The target is a regulatory protein from Actinomycetes.

Target sequence: MRTIPVNVSAFEAWLCVMLPEPRVANPDTGELRKDRETGQTMYSVGVCAIQGRNSSVIQVTVVGEPQGLILGAPVRVSDLEATPWDRDGRSGVAWRASALAPMQAPAGGRPSSSSAASAGPGATSRGEAR

Starting nanobody, numbered sequentially along the chain: QVQLQESGGGLVQAGGSLRLSCAASGRTSGINVTGWYRQAPGKERELVATILITGLTYYADSVRGRFTIARDNAKNTVYLQMNSLNPEDTAVYYCNALQIYIRRNKVNLYWGQGTQVTVSS

In silico complex, binder last:
Amino acid sequence: MRTIPVNVSAFEAWLCVMLPEPRVANPDTGELRKDRETGQTMYSVGVCAIQGRNSSVIQVTVVGEPQGLILGAPVRVSDLEATPWDRDGRSGVAWRASALAPMQAPAGGRPSSSSAASAGPGATSRGEAR
Amino acid sequence: QVQLQESGGGLVQAGGSLRLSCAASGRTSGINVTGWYRQAPGKERELVATILITGLTYYADSVRGRFTIARDNAKNTVYLQMNSLNPEDTAVYYCNALQIYIRRNKVNLYWGQGTQVTVSS
Repeated sequence: MRTIPVNVSAFEAWLCVMLPEPRVANPDTGELRKDRETGQTMYSVGVCAIQGRNSSVIQVTVVGEPQGLILGAPVRVSDLEATPWDRDGRSGVAWRASALAPMQAPAGGRPSSSSAASAGPGATSRGEAR
Repeated sequence: QVQLQESGGGLVQAGGSLRLSCAASGRTSGINVTGWYRQAPGKERELVATILITGLTYYADSVRGRFTIARDNAKNTVYLQMNSLNPEDTAVYYCNALQIYIRRNKVNLYWGQGTQVTVSS
């Protein structure tokens, strides 16, 4: 098995830490890397995955320029795959996703406690008595 | 190096309010994102709210409309105002901060020690 699907929901957060940059195919000419099937430019996005005490910054490749990403903001990561590679004694992991998008539109105003959204029941346990 | 100190946790009755504080000290320049996370016993830690240096905010669906995140830049402090608390909000609350150095392609992540919030029925 050469490509490993990643369970994105097992992570506490995915944050954009580097804005999209086009991948370069030839650094001497500046030629951009294109997806063979669609012809679109491939982009690399830095994403920080947070889980427990650990964090990892990975460079995720997508086809086409992702829109609306903001440095530091939560990112929805779709169909994340890891492809381990090993060549000439070097090894690493290539990360690809089908899409990277803002988790949600940024909140407009900063309402006080009067916001109308209903709170769902949170997942809590009874703590110690007062 | 950045140090984060949470405060404001405690015991409160259902329907009550608390305000948590996350004070940052040390080399705080370059902090772009501050977030609040919570972990209930036996559960995974979850994102509660984030605030960007620009003032943009994001909330988990479970707290939207009840919790408000805000930043006081003069004090290097981020607040989480928690209203209409219910027992399911009982957890240890952690703040974190991301320090993003784009020109060095470097990201630092810092965590506080946590503060307990207990909501009694």

All structures here were computed rather than measured, so every effect on binding is a prediction.

## Trial 1: L52N

Modeling of L52N, in the binder's CDR2, indicated improved binding. Leu52 had rested against the target's Gly72 and Ala73, whereas Asn52 hydrogen-bonded to the backbone of target Leu71. The pose shifted, bringing binder Leu56 against target Ile70 and giving binder Trp111 a hydrogen bond to the backbone of target Gly52. A small amide probably suited this loop's accessible backbone. L52N entered the running best.

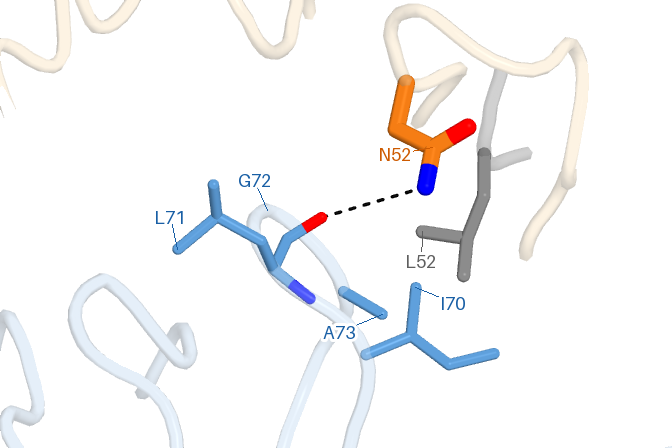
L52N beside target Ile70, Leu71, Gly72 and Ala73, with the old side chain gray, the new one orange and target residues blue. Throughout, dashed lines are the polar contacts of just the one model drawn; the description keeps to bonds found in a majority of the models.

## Trial 2: L98Q

Following L98Q in CDR3, the complex showed severely impaired predicted binding. Leu98 had lain against Leu15 and Cys48 on the target's strands, and with glutamine no reliable pose emerged. Burying an amide on this nonpolar patch was probably costly.

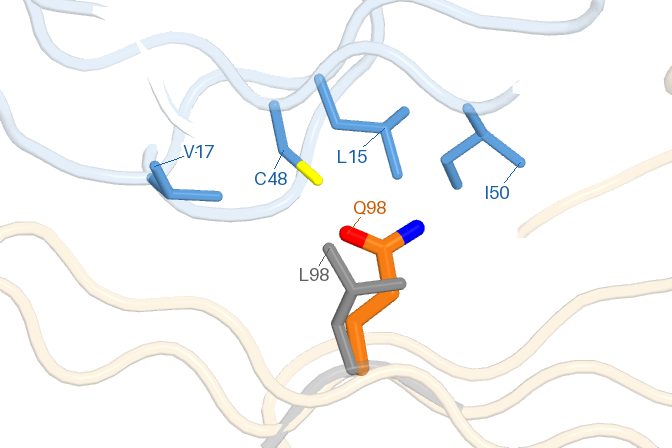
L98Q laid onto the earlier pose, with target Leu15, Val17, Cys48 and Ile50.

## Trial 3: L98K

The binder was modified through L98K, and its predicted affinity fell steeply. Leucine's contacts with target Leu15 and Cys48 gave way to an uncertain binding mode. Lysine's hydrocarbon stem apparently could not offset a charged tip in hydrophobic surroundings.

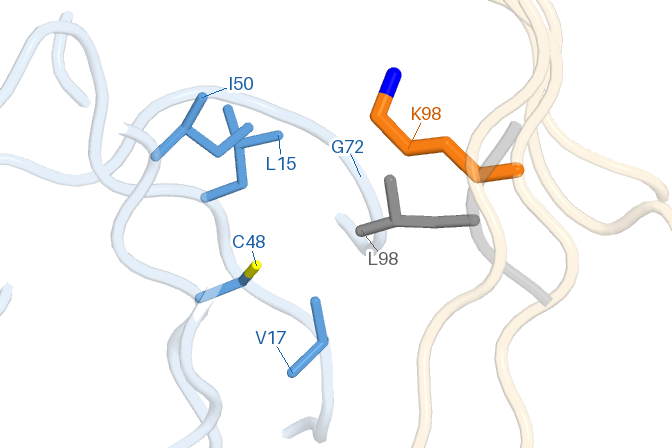
L98K near target Leu15, Val17, Cys48, Ile50 and Gly72.

## Trial 4: N105W

With N105W in CDR3, computed binding stayed about the same. Asn105 had touched target Met18; tryptophan kept that contact and also reached target Gly46 and Gln59. There was evidently room for a large ring, but the added surface brought no clear benefit, and Asn105 stayed.

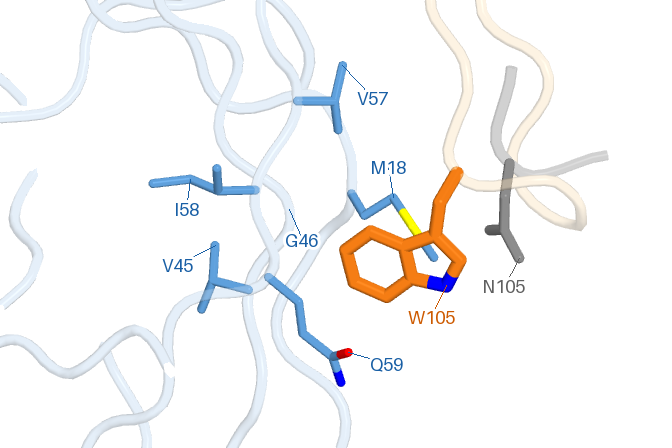
N105W among target Met18, Val45, Gly46, Val57, Ile58 and Gln59.

## Trial 5: V33R

Modeling suggested that, upon V33R in CDR1, the binder lost much of its affinity. Val33 had sat against target Gly72, and the arginine variant could not be placed with confidence. Glycine lets a partner approach the backbone closely, which may have left no space for a long, charged side chain.

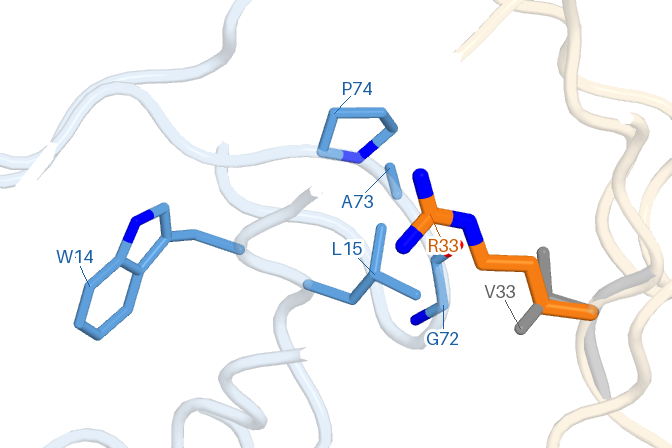
V33R laid onto the earlier pose, with target Trp14, Leu15, Gly72, Ala73 and Pro74.

## Trial 6: Y58E

The model's result for Y58E, in CDR2, was greatly impaired binding. Tyr58 had covered the target's Pro74, Met103 and Gln104, while glutamate kept Pro74 and Gln104 but lost Met103. An aromatic ring offers proline and methionine a broad surface, which a carboxylate probably could not replace.

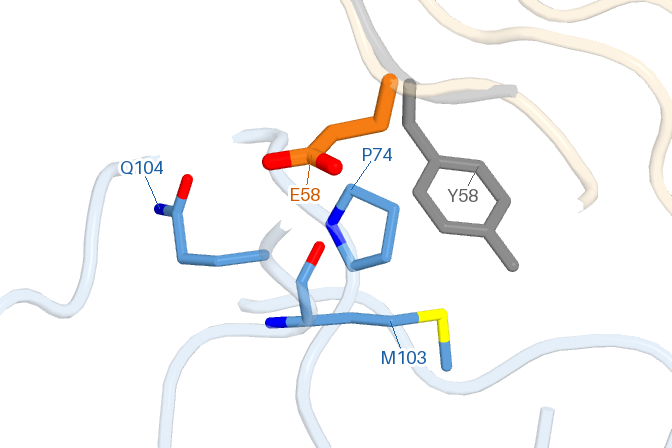
Y58E against target Pro74, Met103 and Gln104.

## Trial 7: V33W

After V33W, predicted binding was far weaker. Where valine had fitted against target Gly72, tryptophan left the complex without a dependable pose. Since both a charged and an aromatic replacement fared badly, excess size was the simplest shared explanation.

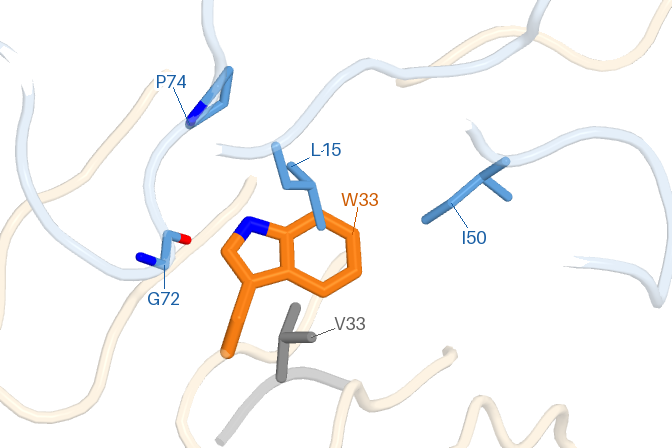
V33W near target Leu15, Ile50, Gly72 and Pro74.

## Trial 8: T50A

T50A altered the binder's CDR2, and modeled affinity dropped sharply. Thr50 had only grazed target Pro74, yet the alanine variant had no convincing placement. So slight a contact did not explain the loss; threonine may have supported neighboring binder residues.

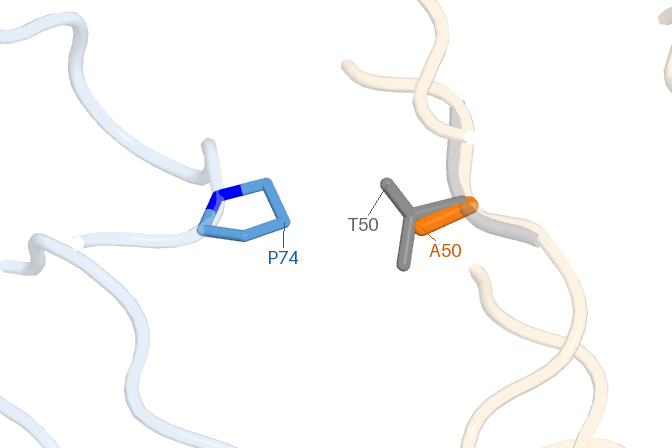
T50A laid onto the earlier pose, with target Pro74.

## Trial 9: I102P

When I102P was made in CDR3, predicted binding went up. Ile102 had leaned on target Leu71, whereas proline only brushed target Val17, Met18 and Leu71 in a shifted pose. These light contacts hardly accounted for the gain. Proline restricts the backbone and may have held the loop in a favorable shape. I102P joined L52N in the running best.

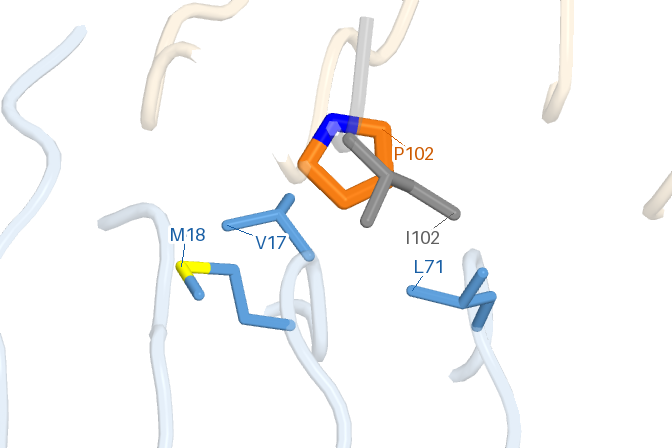
I102P beside target Val17, Met18 and Leu71.

## Trial 10: N105R

Upon N105R, the models suggested, the binder gained affinity. In the running best, Asn105 had by then been hydrogen-bonding to target Gln59. As the pose moved, arginine instead lay against target Met18 and formed a salt bridge with target Glu21. Tryptophan had also met Met18, without benefit in an earlier background, so the charge pairing was the likelier source of the gain. N105R was carried forward.

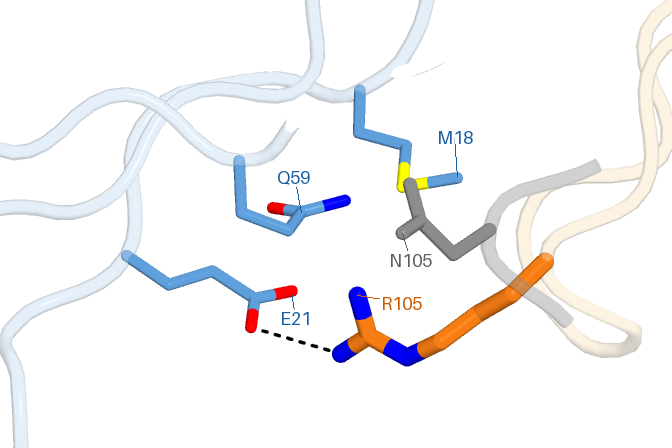
N105R with target Met18, Glu21 and Gln59, the old binder laid onto the new pose.

## Trial 11: S29L

For S29L, in CDR1, the calculation gave essentially unaltered binding. Neither serine nor leucine made lasting contact with the target, so the added hydrophobic group presumably had nothing to engage. Ser29 was retained.

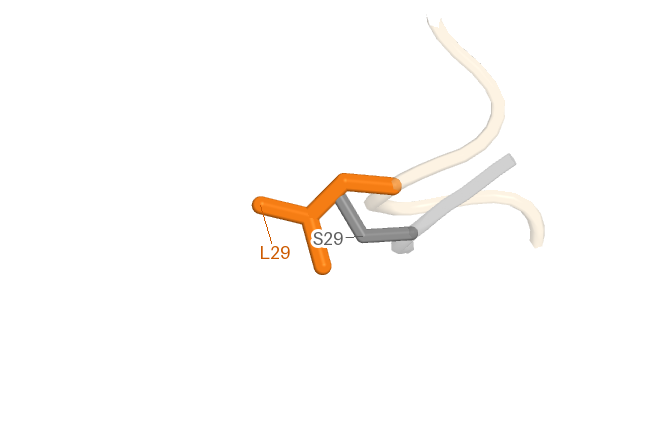
S29L, with no target residue close enough to be drawn.

## Trial 12: N52L

Following the reversion N52L, the complex showed weaker predicted binding. Asn52 had hydrogen-bonded to the backbone of target Leu71 and touched Gly72; leucine met Gly72 and Ala73 but could not form that bond. The pose shifted, and binder Tyr58 gained target Ala73 but lost Met103. Binder Leu56 also left target Ile70, and binder Leu98 left target Cys48. The hydrogen bond thus seemed to help align the wider interface, and Asn52 stayed.

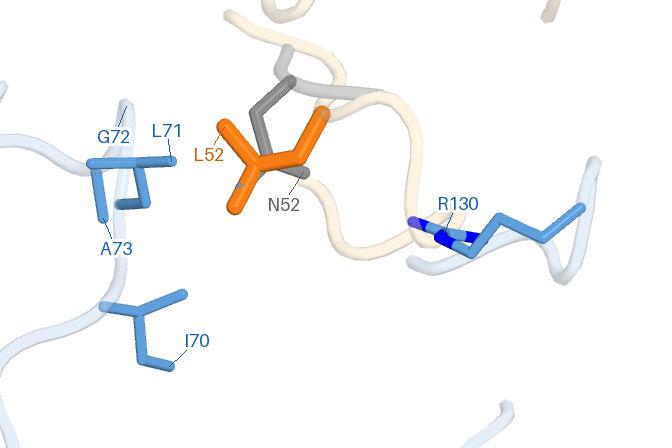
N52L near target Ile70, Leu71, Gly72, Ala73 and Arg130.

## Trial 13: I100V

CDR3 was modified through I100V, and computed affinity fell a long way. Ile100 had spanned the target's Val17 and Leu71, but valine reached only Val17. In the altered pose, binder Tyr37, Asn52 and Leu98 lost their contacts with target Glu12, Gly72 and Cys48, respectively. Although valine is only one carbon smaller, it appeared too short to bridge the strand and the loop.

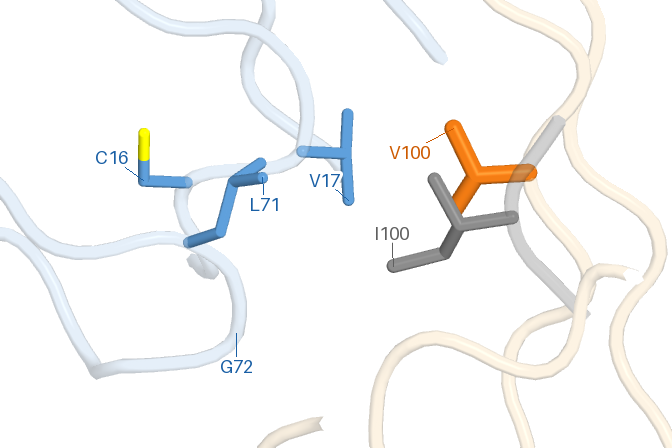
I100V with target Cys16, Val17, Leu71 and Gly72.

## Trial 14: I51A

With I51A in CDR2, binding was predicted to go down. Neither residue touched the target consistently, but the pose changed and put binder Arg45 near the like-charged target Arg53. Position 51 usually faces a nanobody's core, so shrinking it may have disturbed the support for CDR2.

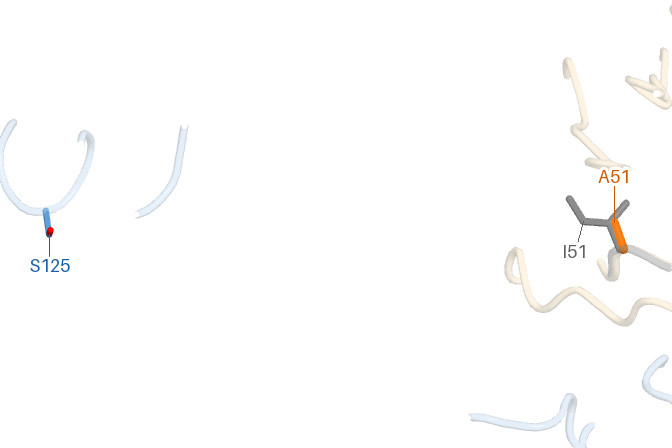
I51A with target Ser125.

## Trial 15: N52I

Modeling suggested that N52I cost the binder affinity. Isoleucine kept the contact with target Gly72 but gave up the hydrogen bond to the Leu71 backbone. As with leucine, binder Tyr58 picked up target Ala73 and binder Leu98 lost target Cys48. The similar behavior of both hydrophobic replacements strengthened the case for a hydrogen-bonding side chain here.

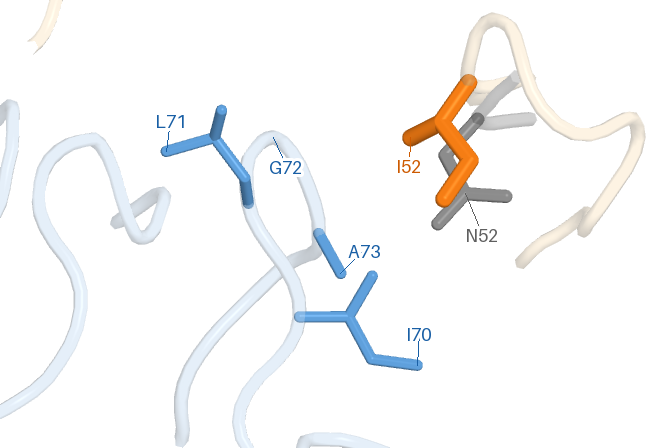
N52I beside target Ile70, Leu71, Gly72 and Ala73.

## Trial 16: I100K

The prediction for I100K was heavily impaired binding. Lysine abandoned isoleucine's partners, target Val17 and Leu71, for target Met18. With the accompanying change in pose, binder Arg105 lost Met18 and binder Tyr37 lost target Glu12. Taken with valine, this implied that the site needed both sufficient reach and nonpolar character.

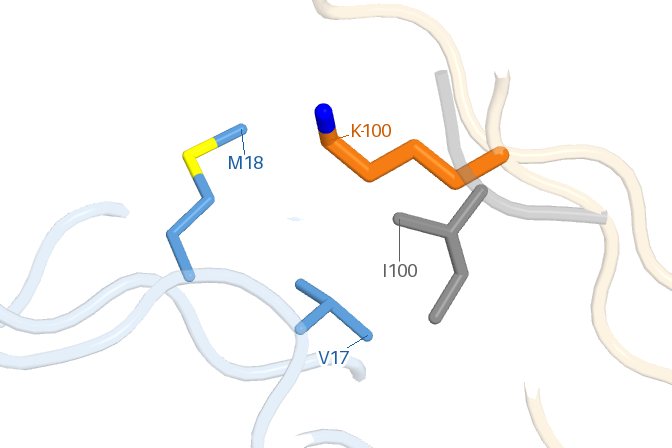
I100K with target Val17 and Met18, the old binder laid onto the new pose.

## Trial 17: L98R

After L98R, the modeled complex bound far more weakly. Leucine had been seated against target Leu15 and Cys48, and arginine yielded no trustworthy arrangement. Glutamine, lysine and arginine are all longer and more polar than leucine, so either property could have been responsible.

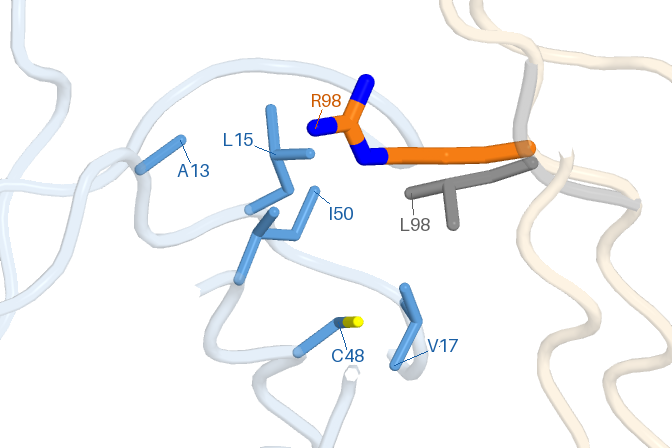
L98R laid onto the earlier pose, with target Ala13, Leu15, Val17, Cys48 and Ile50.

## Trial 18: N32A

N32A changed CDR1, and predicted affinity declined. Asn32 had pressed against target Leu71, which alanine scarcely reached. The pose shifted and, as with I51A, binder Arg45 came close to target Arg53. Reduced contact and charge repulsion may both have contributed, and Asn32 was kept.

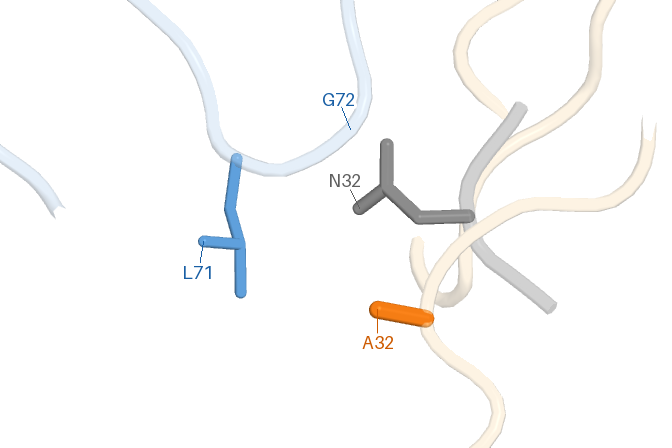
N32A next to target Leu71 and Gly72.

## The resulting design

The best design overall carried L52N, I102P and N105R. Its interface was modeled with confidence, and it was predicted to bind far better than the starting nanobody.

Final sequence: QVQLQESGGGLVQAGGSLRLSCAASGRTSGINVTGWYRQAPGKERELVATINITGLTYYADSVRGRFTIARDNAKNTVYLQMNSLNPEDTAVYYCNALQIYPRRRKVNLYWGQGTQVTVSS

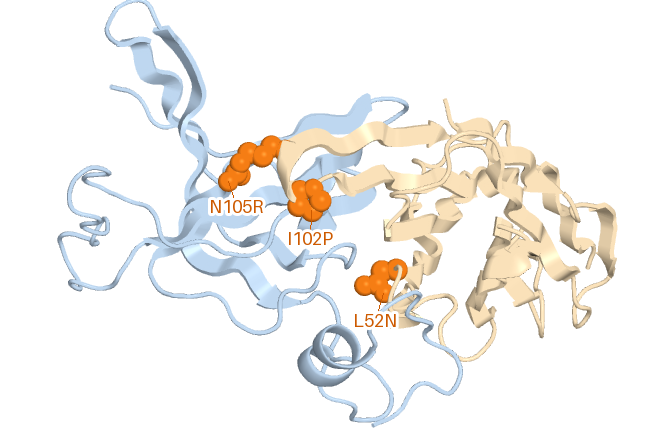
The whole final complex, with the target pale blue, the binder pale orange and side chains that differ from the start as orange spheres.

## What this target wants from a binder

The predictions favored aliphatic CDR3 side chains over the target's hydrophobic strands: binder Leu98 against target Leu15 and Cys48, and binder Ile100 bridging target Val17 and Leu71. They also favored proline at binder position 102, possibly for loop shape, and arginine at 105, within reach of target Glu21.

Along the target loop from Ile70 to Pro74, the models preferred close, specific fits. These were binder Asn52 bonding to the Leu71 backbone, Asn32 against Leu71, a compact Val33 against Gly72, and an aromatic Tyr58 across Pro74, Met103 and Gln104. Binder Thr50 and Ile51 appeared worth keeping despite little or no direct contact.

Other contacts in the final model were never tested by mutation. They included binder Tyr37 and Arg45 at target Glu12, the latter through a salt bridge, and binder Val107, Leu109 and Trp111 across target Val17, Val57 and Ile50.

In the binder, the predictions argued against long polar or charged residues at 98, a shorter or charged one at 100, bulk at 33, aliphatic residues at 52, glutamate at 58, and alanine at 32, 50 or 51. Extra hydrophobic surface at 29 or 105 brought no clear predicted benefit.